Client: The target is a bacterial BFN domain-containing protein: MRQTAIRSRINLSGVPMQEEIIEVKIQKLIGLSPNGAAVFLQCPEKTFVIFIGSYEGEALARALQAEETPRPLTHDLIRSILIGFNLEIRQLVISQIIDGAFCATLILKRCDSESDELDNEVRIDTRPSDAFVLSARLDFPIHVTREVLDNVEDLTNIADSHIQLPDPPDFPGLGTDSSDESAPG

The starting minibinder is: MKIWIYDVSEGGRRERPLDPLSEEDIEAFVALLVAIAKALSSSESEKERVRQMVKSLGDDGVELFNRLLNQ

A model of the two together, with the target as the first chain:
Amino acid sequence: MRQTAIRSRINLSGVPMQEEIIEVKIQKLIGLSPNGAAVFLQCPEKTFVIFIGSYEGEALARALQAEETPRPLTHDLIRSILIGFNLEIRQLVISQIIDGAFCATLILKRCDSESDELDNEVRIDTRPSDAFVLSARLDFPIHVTREVLDNVEDLTNIADSHIQLPDPPDFPGLGTDSSDESAPG
Amino acid sequence: MKIWIYDVSEGGRRERPLDPLSEEDIEAFVALLVAIAKALSSSESEKERVRQMVKSLGDDGVELFNRLLNQ
């Protein structure tokens, strides 16, 4: 069931907002370590991209593969703190674009509260990259506001390419035909 | 430096190191970055991110990127 929700929320500034939000899923990551990574986010309407740092992209890829780590990581500490205070992260909302930069908000709620009042909800501004890793590890949904979705470019055709890169231009030495056969290594 | 792709639907990650990077790998990645840049027509901040990634591929990558972008 698609949950398109209009939701009153209180920013840390205390101003209520009502916004339509749309769930998105991480479909694909493409990276050039150590320079950065592109995270492709998909919903039925569109697939769009958010660029993140290379370290965060590697961490996200590991989180999506459910790689076990021999030592606690930062997200493990965050999980322990949340458990200790009976808090849970309910969702991430990518709420606006300012100068091409995406702004994201984690929405937390006390899990032992029987009230659904907004005063049991805490909103924390965060970088999308950190929240993506948390979402992959802690399994909470990612949403985008209608405003953001309407202001991103649709990359569905690029994202739906099979696991191969787009064909290169017509240059001698490009591997457009049988690319895996024409390159050593 | 390495190019990698993780596709959630296939549950796997593929990567190729950029050092040494084959001419084929550079050209394929530049073509992908061109496709992304063309699709990002209204976002200068994200276009700049693409340009920075292209610059890390060296002068040959930049030349190819600019040529493909202008098609």

Consultant: The structures and binding effects here are computed, so treat them as plausible estimates rather than measurements.

Client: How does Y6E/E10D/E24N/A28S fare?

Consultant: It is predicted to be neutral, so the start remains the running best. On the binder's first strand, Glu6 keeps the backbone hydrogen bond to target Leu29 and trades Tyr6's contacts with Leu64 for packing on Ala61 and a hydrogen bond to Gln65. The other three positions have little or no target contact.

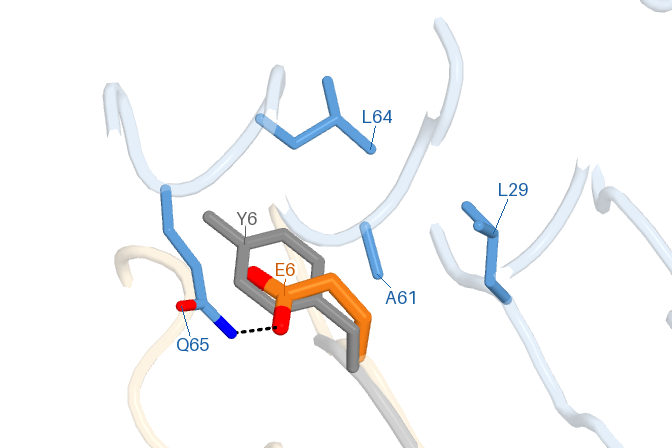
Y6E near target Leu29, Ala61, Leu64 and Gln65, with the old side chain gray, the new one orange and target residues blue. Only one of the repeated predictions is pictured each time, with dashes for its possible hydrogen bonds; the text counts only contacts that most of the models share.

Client: What about Y6W?

Consultant: Affinity is expected to stay about level, and the mutation is dropped. The pose shifts and the larger ring spreads over target Ile26 through Leu29, but Tyr6's hydrogen bond to the Leu64 backbone goes. The Leu29 backbone bond survives with all three side chains and may matter more.

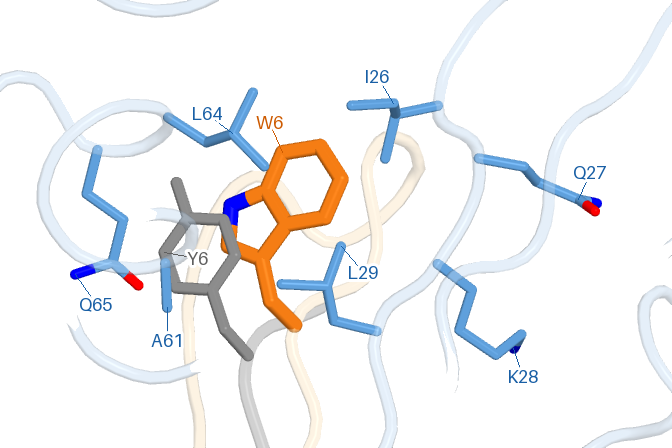
Y6W with target Ile26 through Leu29, Leu64 and Gln65.

Client: And S56A, in the second helix?

Consultant: The prediction is essentially unchanged, so we keep the start. Binder Ser56 hydrogen-bonds to target Asn35, whereas alanine simply rests against it, suggesting that the bond is dispensable.

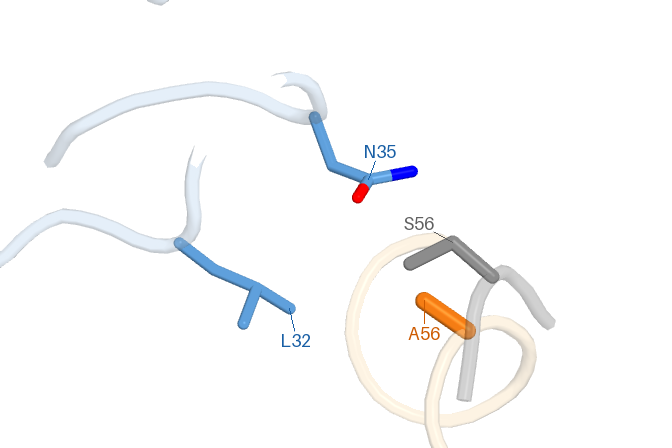
S56A beside target Leu32 and Asn35.

Client: What happens with W4F/V8S/E10Y/S42M?

Consultant: This mutant comes out behind in the prediction and is discarded. In the start, binder Trp4 lies between a target strand and helix, Val8 packs on target Ile26 and Gln27, and Ser42 hydrogen-bonds to target Glu153. The mutant's pose is too uncertain to show what replaces those contacts, and no single mutation can be blamed.

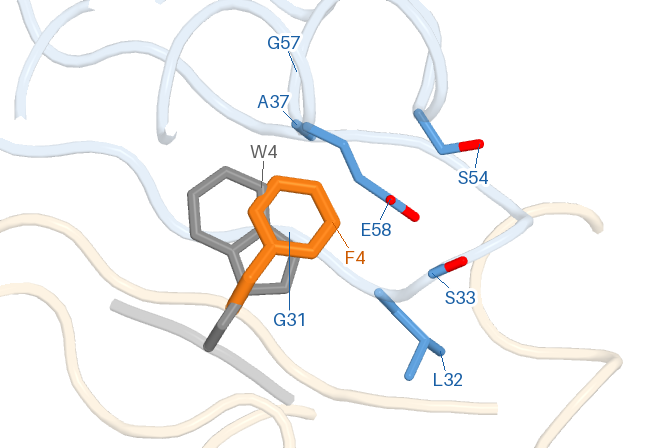
W4F with target Gly31, Ser33, Ala37, Gly57 and Glu58.

Client: What does D25E do in the first helix?

Consultant: It is predicted to stabilize the complex and becomes the running best. Binder Asp25 has no steady contact, while the longer glutamate grazes the target loop from Ile163 to Pro166. The pose shifts, bringing binder Arg14 and Arg16 onto target Leu165 and binder Phe29 onto Ile163. That rearrangement may count for more than the glutamate's own contacts.

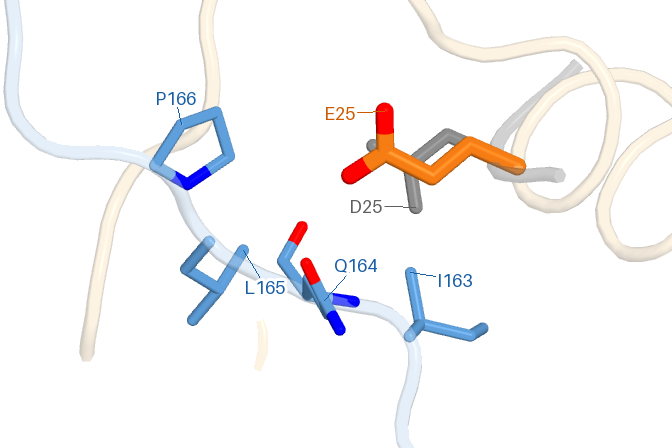
D25E near target Ile163 through Pro166, with the old binder laid onto the new pose.

Client: How about R13S, on the second strand?

Consultant: It is expected to reduce affinity, so Arg13 stays. Binder Arg13 forms a salt bridge with target Glu58, whereas short, uncharged serine only brushes Gln65. The pose moves and binder Trp4 and Tyr6 each lose a hydrogen bond, so the bridge may help seat this version of the binder.

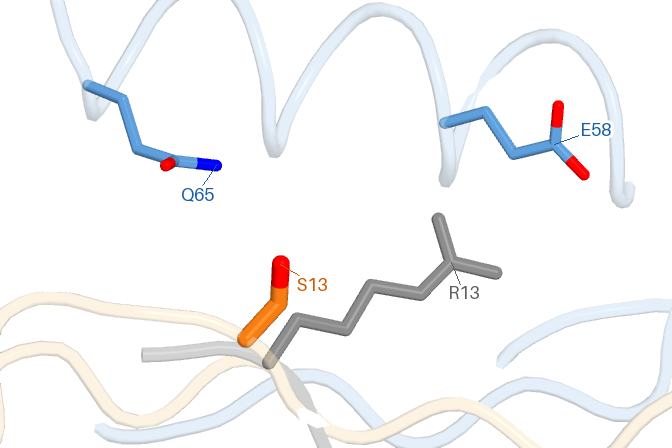
R13S with target Glu58 and Gln65.

Client: And E10H, in the loop between the strands?

Consultant: The prediction puts it behind, and Glu10 is retained. Neither side chain holds a steady target contact, so there is no direct explanation. Elsewhere, target Glu58 swaps its salt bridge from binder Arg13 to Lys2, and binder Arg14 leaves target Leu165.

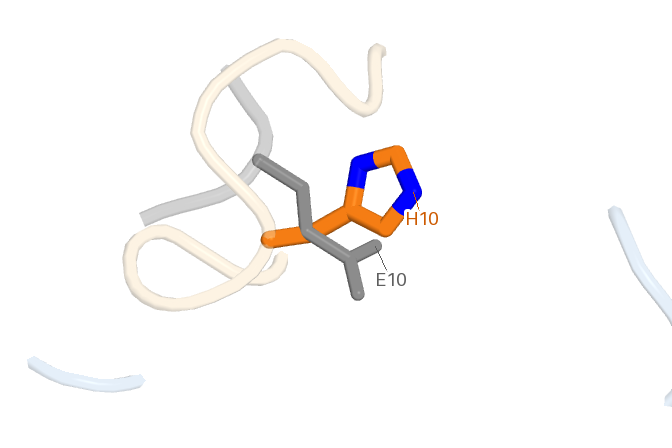
E10H, with no target residue close enough to be drawn.

Client: What comes of M1F/R16Y/L32V?

Consultant: Together they are predicted to be neutral and are not carried forward. Binder Phe1 touches target Pro34 instead of Leu32. Binder Tyr16 keeps the packing on target Leu165 and hydrogen-bonds to the Pro166 backbone. In the first helix, the smaller Val32 gives up target Ile30, Ala38 and Phe40 for Ile163. Gains and losses may cancel.

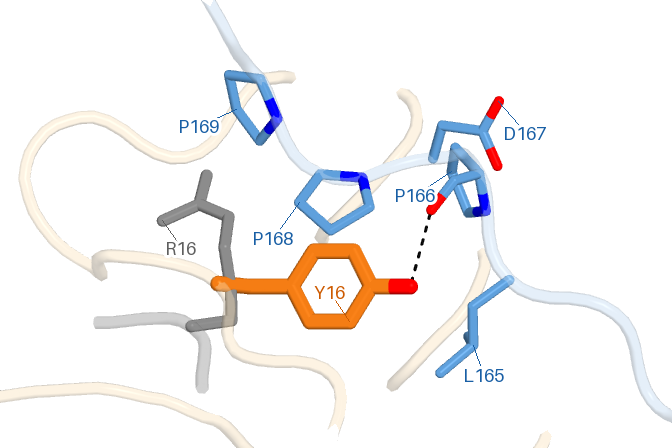
R16Y along target Leu165 through Pro169, with the old binder laid onto the new pose.

Client: How does L32F/E46M/S56A compare?

Consultant: It comes out ahead in the prediction, and all three mutations join the running best. Binder Phe32 keeps target Ile30 and reaches Ile158 and Ile163 in place of Ala38 and Phe40. Where binder Glu46 had no steady contact, methionine packs on target Val49 and Phe51, a greasy patch that should suit it better than a charge. Binder Ala56 settles against target Leu32 and Asn35. This mutant alone cannot divide the credit.

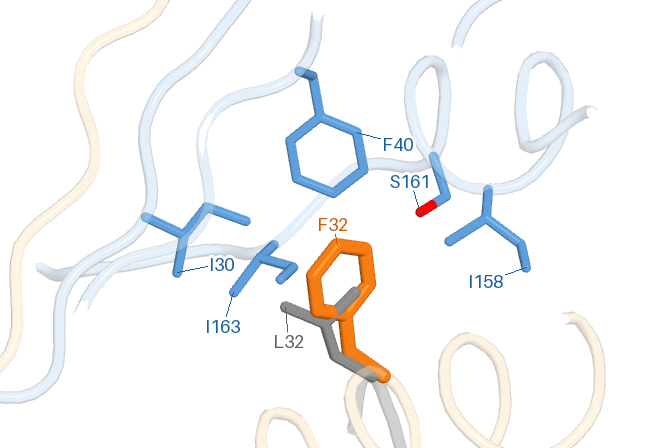
L32F among target Ile30, Phe40, Ile158 and Ile163, with the old binder laid onto the new pose.

Client: What about A56R?

Consultant: It is predicted to destabilize the complex severely, so alanine stays. Arginine hydrogen-bonds to target Asn35 but loses the packing on target Leu32, and the distant salt bridge from binder Lys2 to target Glu58 disappears. Since serine and alanine are both tolerated, a long, charged side chain probably fits poorly here.

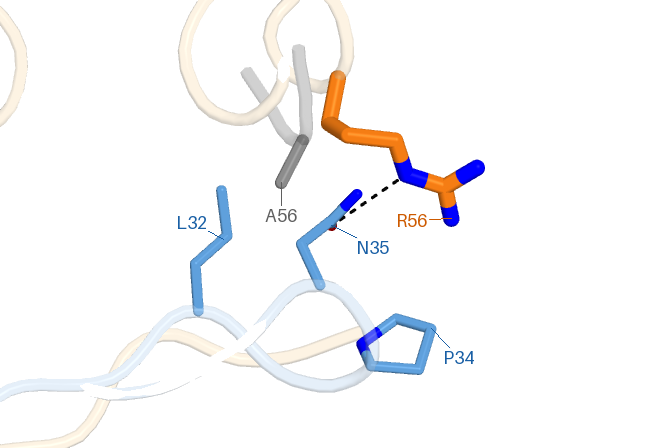
A56R beside target Leu32, Pro34 and Asn35.

Client: And going back with F32L?

Consultant: That reversal is predicted to be deleterious, and binder Phe32 stays. Leucine holds on to target Ile30 but no longer reaches Ile158 or Ile163. This isolates a contribution from the phenylalanine, whose ring appears to span those hydrophobic residues better.

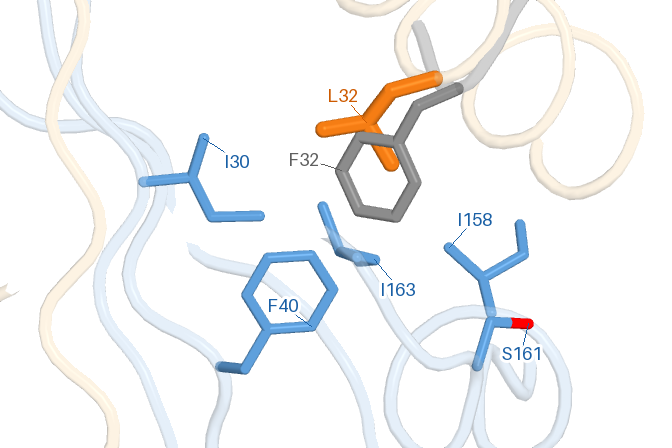
F32L among target Ile30, Phe40, Ile158 and Ile163.

Client: What does W4F do by itself?

Consultant: It is expected to enhance affinity greatly, giving a new running best. Phenylalanine keeps the backbone hydrogen bond to target Gly31 and the packing on Leu29, Gly31, Gly57 and Glu58, while giving up tryptophan's hydrogen bond to Ser33. Binder Met53 also regains target Leu32. The contacts hardly explain so large a gain, though the smaller ring may sit more comfortably over the two glycines. Its earlier showing, with three other mutations on a different background, was a poor guide.

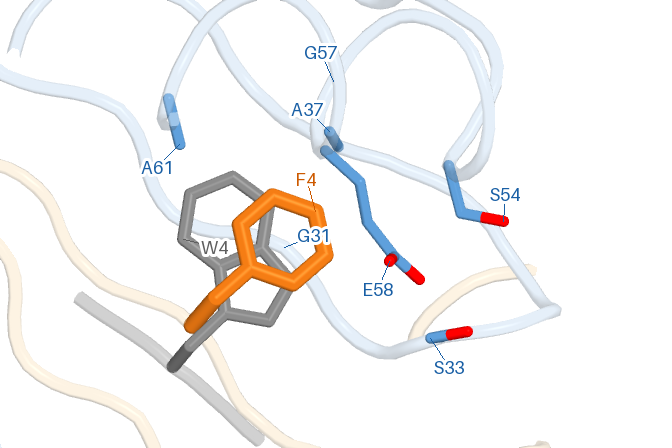
W4F with target Gly31, Ser33, Gly57, Glu58 and Ala61.

Client: How does R16V do?

Consultant: It comes out behind in the prediction and is set aside. Binder Arg16 only skims target Pro166 at this stage, and valine makes no steady contact. So small a change explains little, although arginine and tyrosine can both reach a target loop that valine seems too short for.

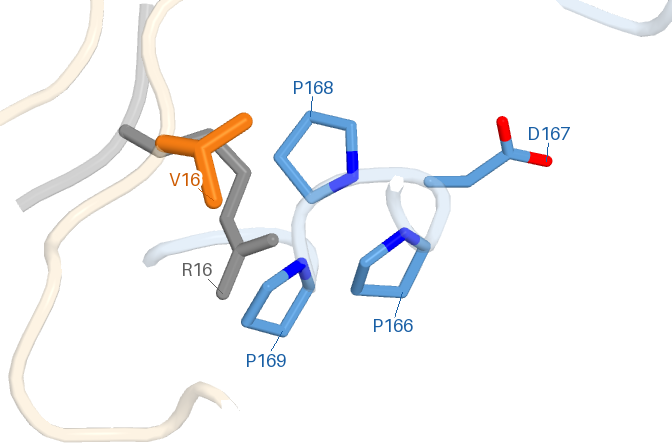
R16V near target Pro166 through Pro169.

Client: And F4R?

Consultant: Affinity is expected to fall, so binder Phe4 remains. Arginine preserves the backbone bond to target Gly31, but the ring's packing is lost and the pose shifts. No salt bridge with nearby target Glu58 appears. The site seems to prefer a flat aromatic surface to a flexible charge.

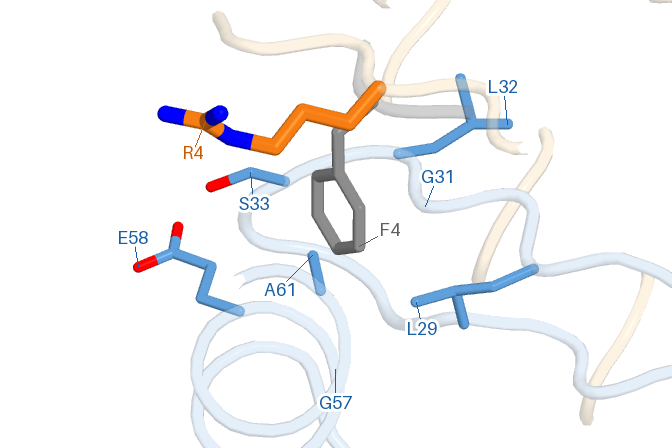
F4R with target Leu29, Gly31, Gly57 and Glu58.

Client: What about M1G/I3V/G12Y/R13S?

Consultant: The combination is predicted to be beneficial and becomes the running best. Binder Tyr12 packs on target Gln164 and hydrogen-bonds to the Leu165 backbone, where glycine offered almost nothing. Binder Val3 keeps target Leu32 and adds Leu165, while position 1 remains marginal. Binder Arg13 by now bridges to target Glu67 rather than Glu58 and lies near the like-charged Arg62; serine removes both interactions and hydrogen-bonds to Gln65. That changed setting might explain why R13S is tolerated here, or its companions may cover its cost.

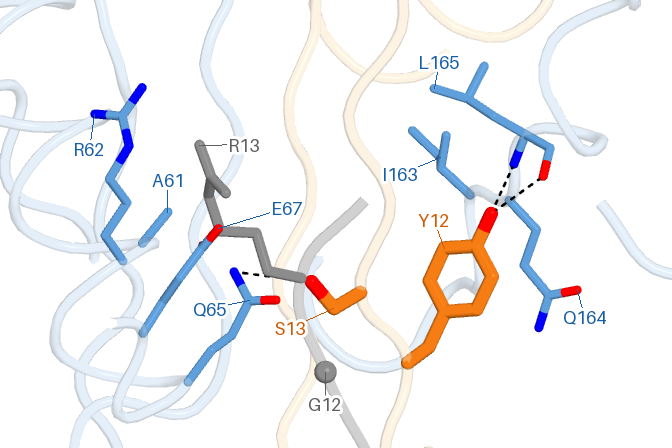
R13S and G12Y with target Arg62, Gln65, Glu67, Gln164 and Leu165.

Client: How does V3W/F32I/L40R/M53F turn out?

Consultant: It is predicted to be strongly deleterious and is discarded. No reliable pose emerges, so the new contacts are unknown. All four replaced residues make hydrophobic contacts, including binder Leu40 on target Val49 and Phe51, and binder Met53 on target Leu32, Ala38 and Phe51. Added bulk, a lost ring or a charge on that patch could each be responsible.

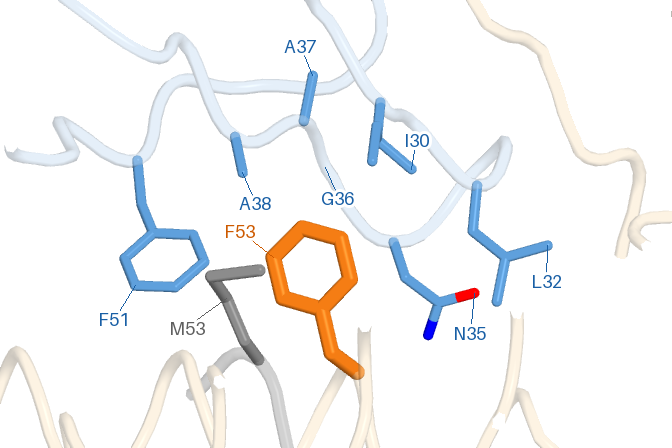
M53F with target Leu32, Gly36, Ala37, Ala38 and Phe51.

Client: Which design is best overall?

Consultant: The one carrying M1G/I3V/W4F/G12Y/R13S/D25E/L32F/E46M/S56A, which comes out far ahead of the start in the prediction, with a confidently modelled interface.

Its sequence is: GKVFIYDVSEGYSRERPLDPLSEEEIEAFVAFLVAIAKALSSSESMKERVRQMVKALGDDGVELFNRLLNQ

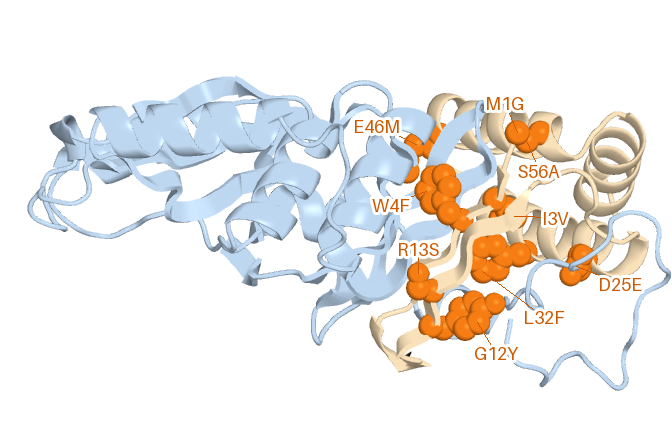
The whole final complex, with the target pale blue, the binder pale orange and side chains that differ from the start as orange spheres.

Client: So what does this target want from a binder?

Consultant: The predictions favor a strand whose backbone pairs with target Gln27, Leu29, Gly31 and Ser33 through binder positions 8, 6, 4 and 2. Position 4 does best with phenylalanine, ahead of tryptophan and arginine, while position 6 is more forgiving.

They also favor hydrophobic cover from the helices and their connecting loop: binder Phe32 across target Ile30, Ile158 and Ile163, and binder Leu40, Met46 and Met53 around target Phe51. Binder Glu25, Arg16 and Tyr12 engage the target loop around Leu165, though Tyr12, like Met46, is supported only as part of a group.

They disfavor arginine at binder positions 4 and 56, leucine in place of Phe32, valine at 16 and histidine at 10. Keep position 56 small, and avoid giving up well-fitted packing merely to gain a hydrogen bond.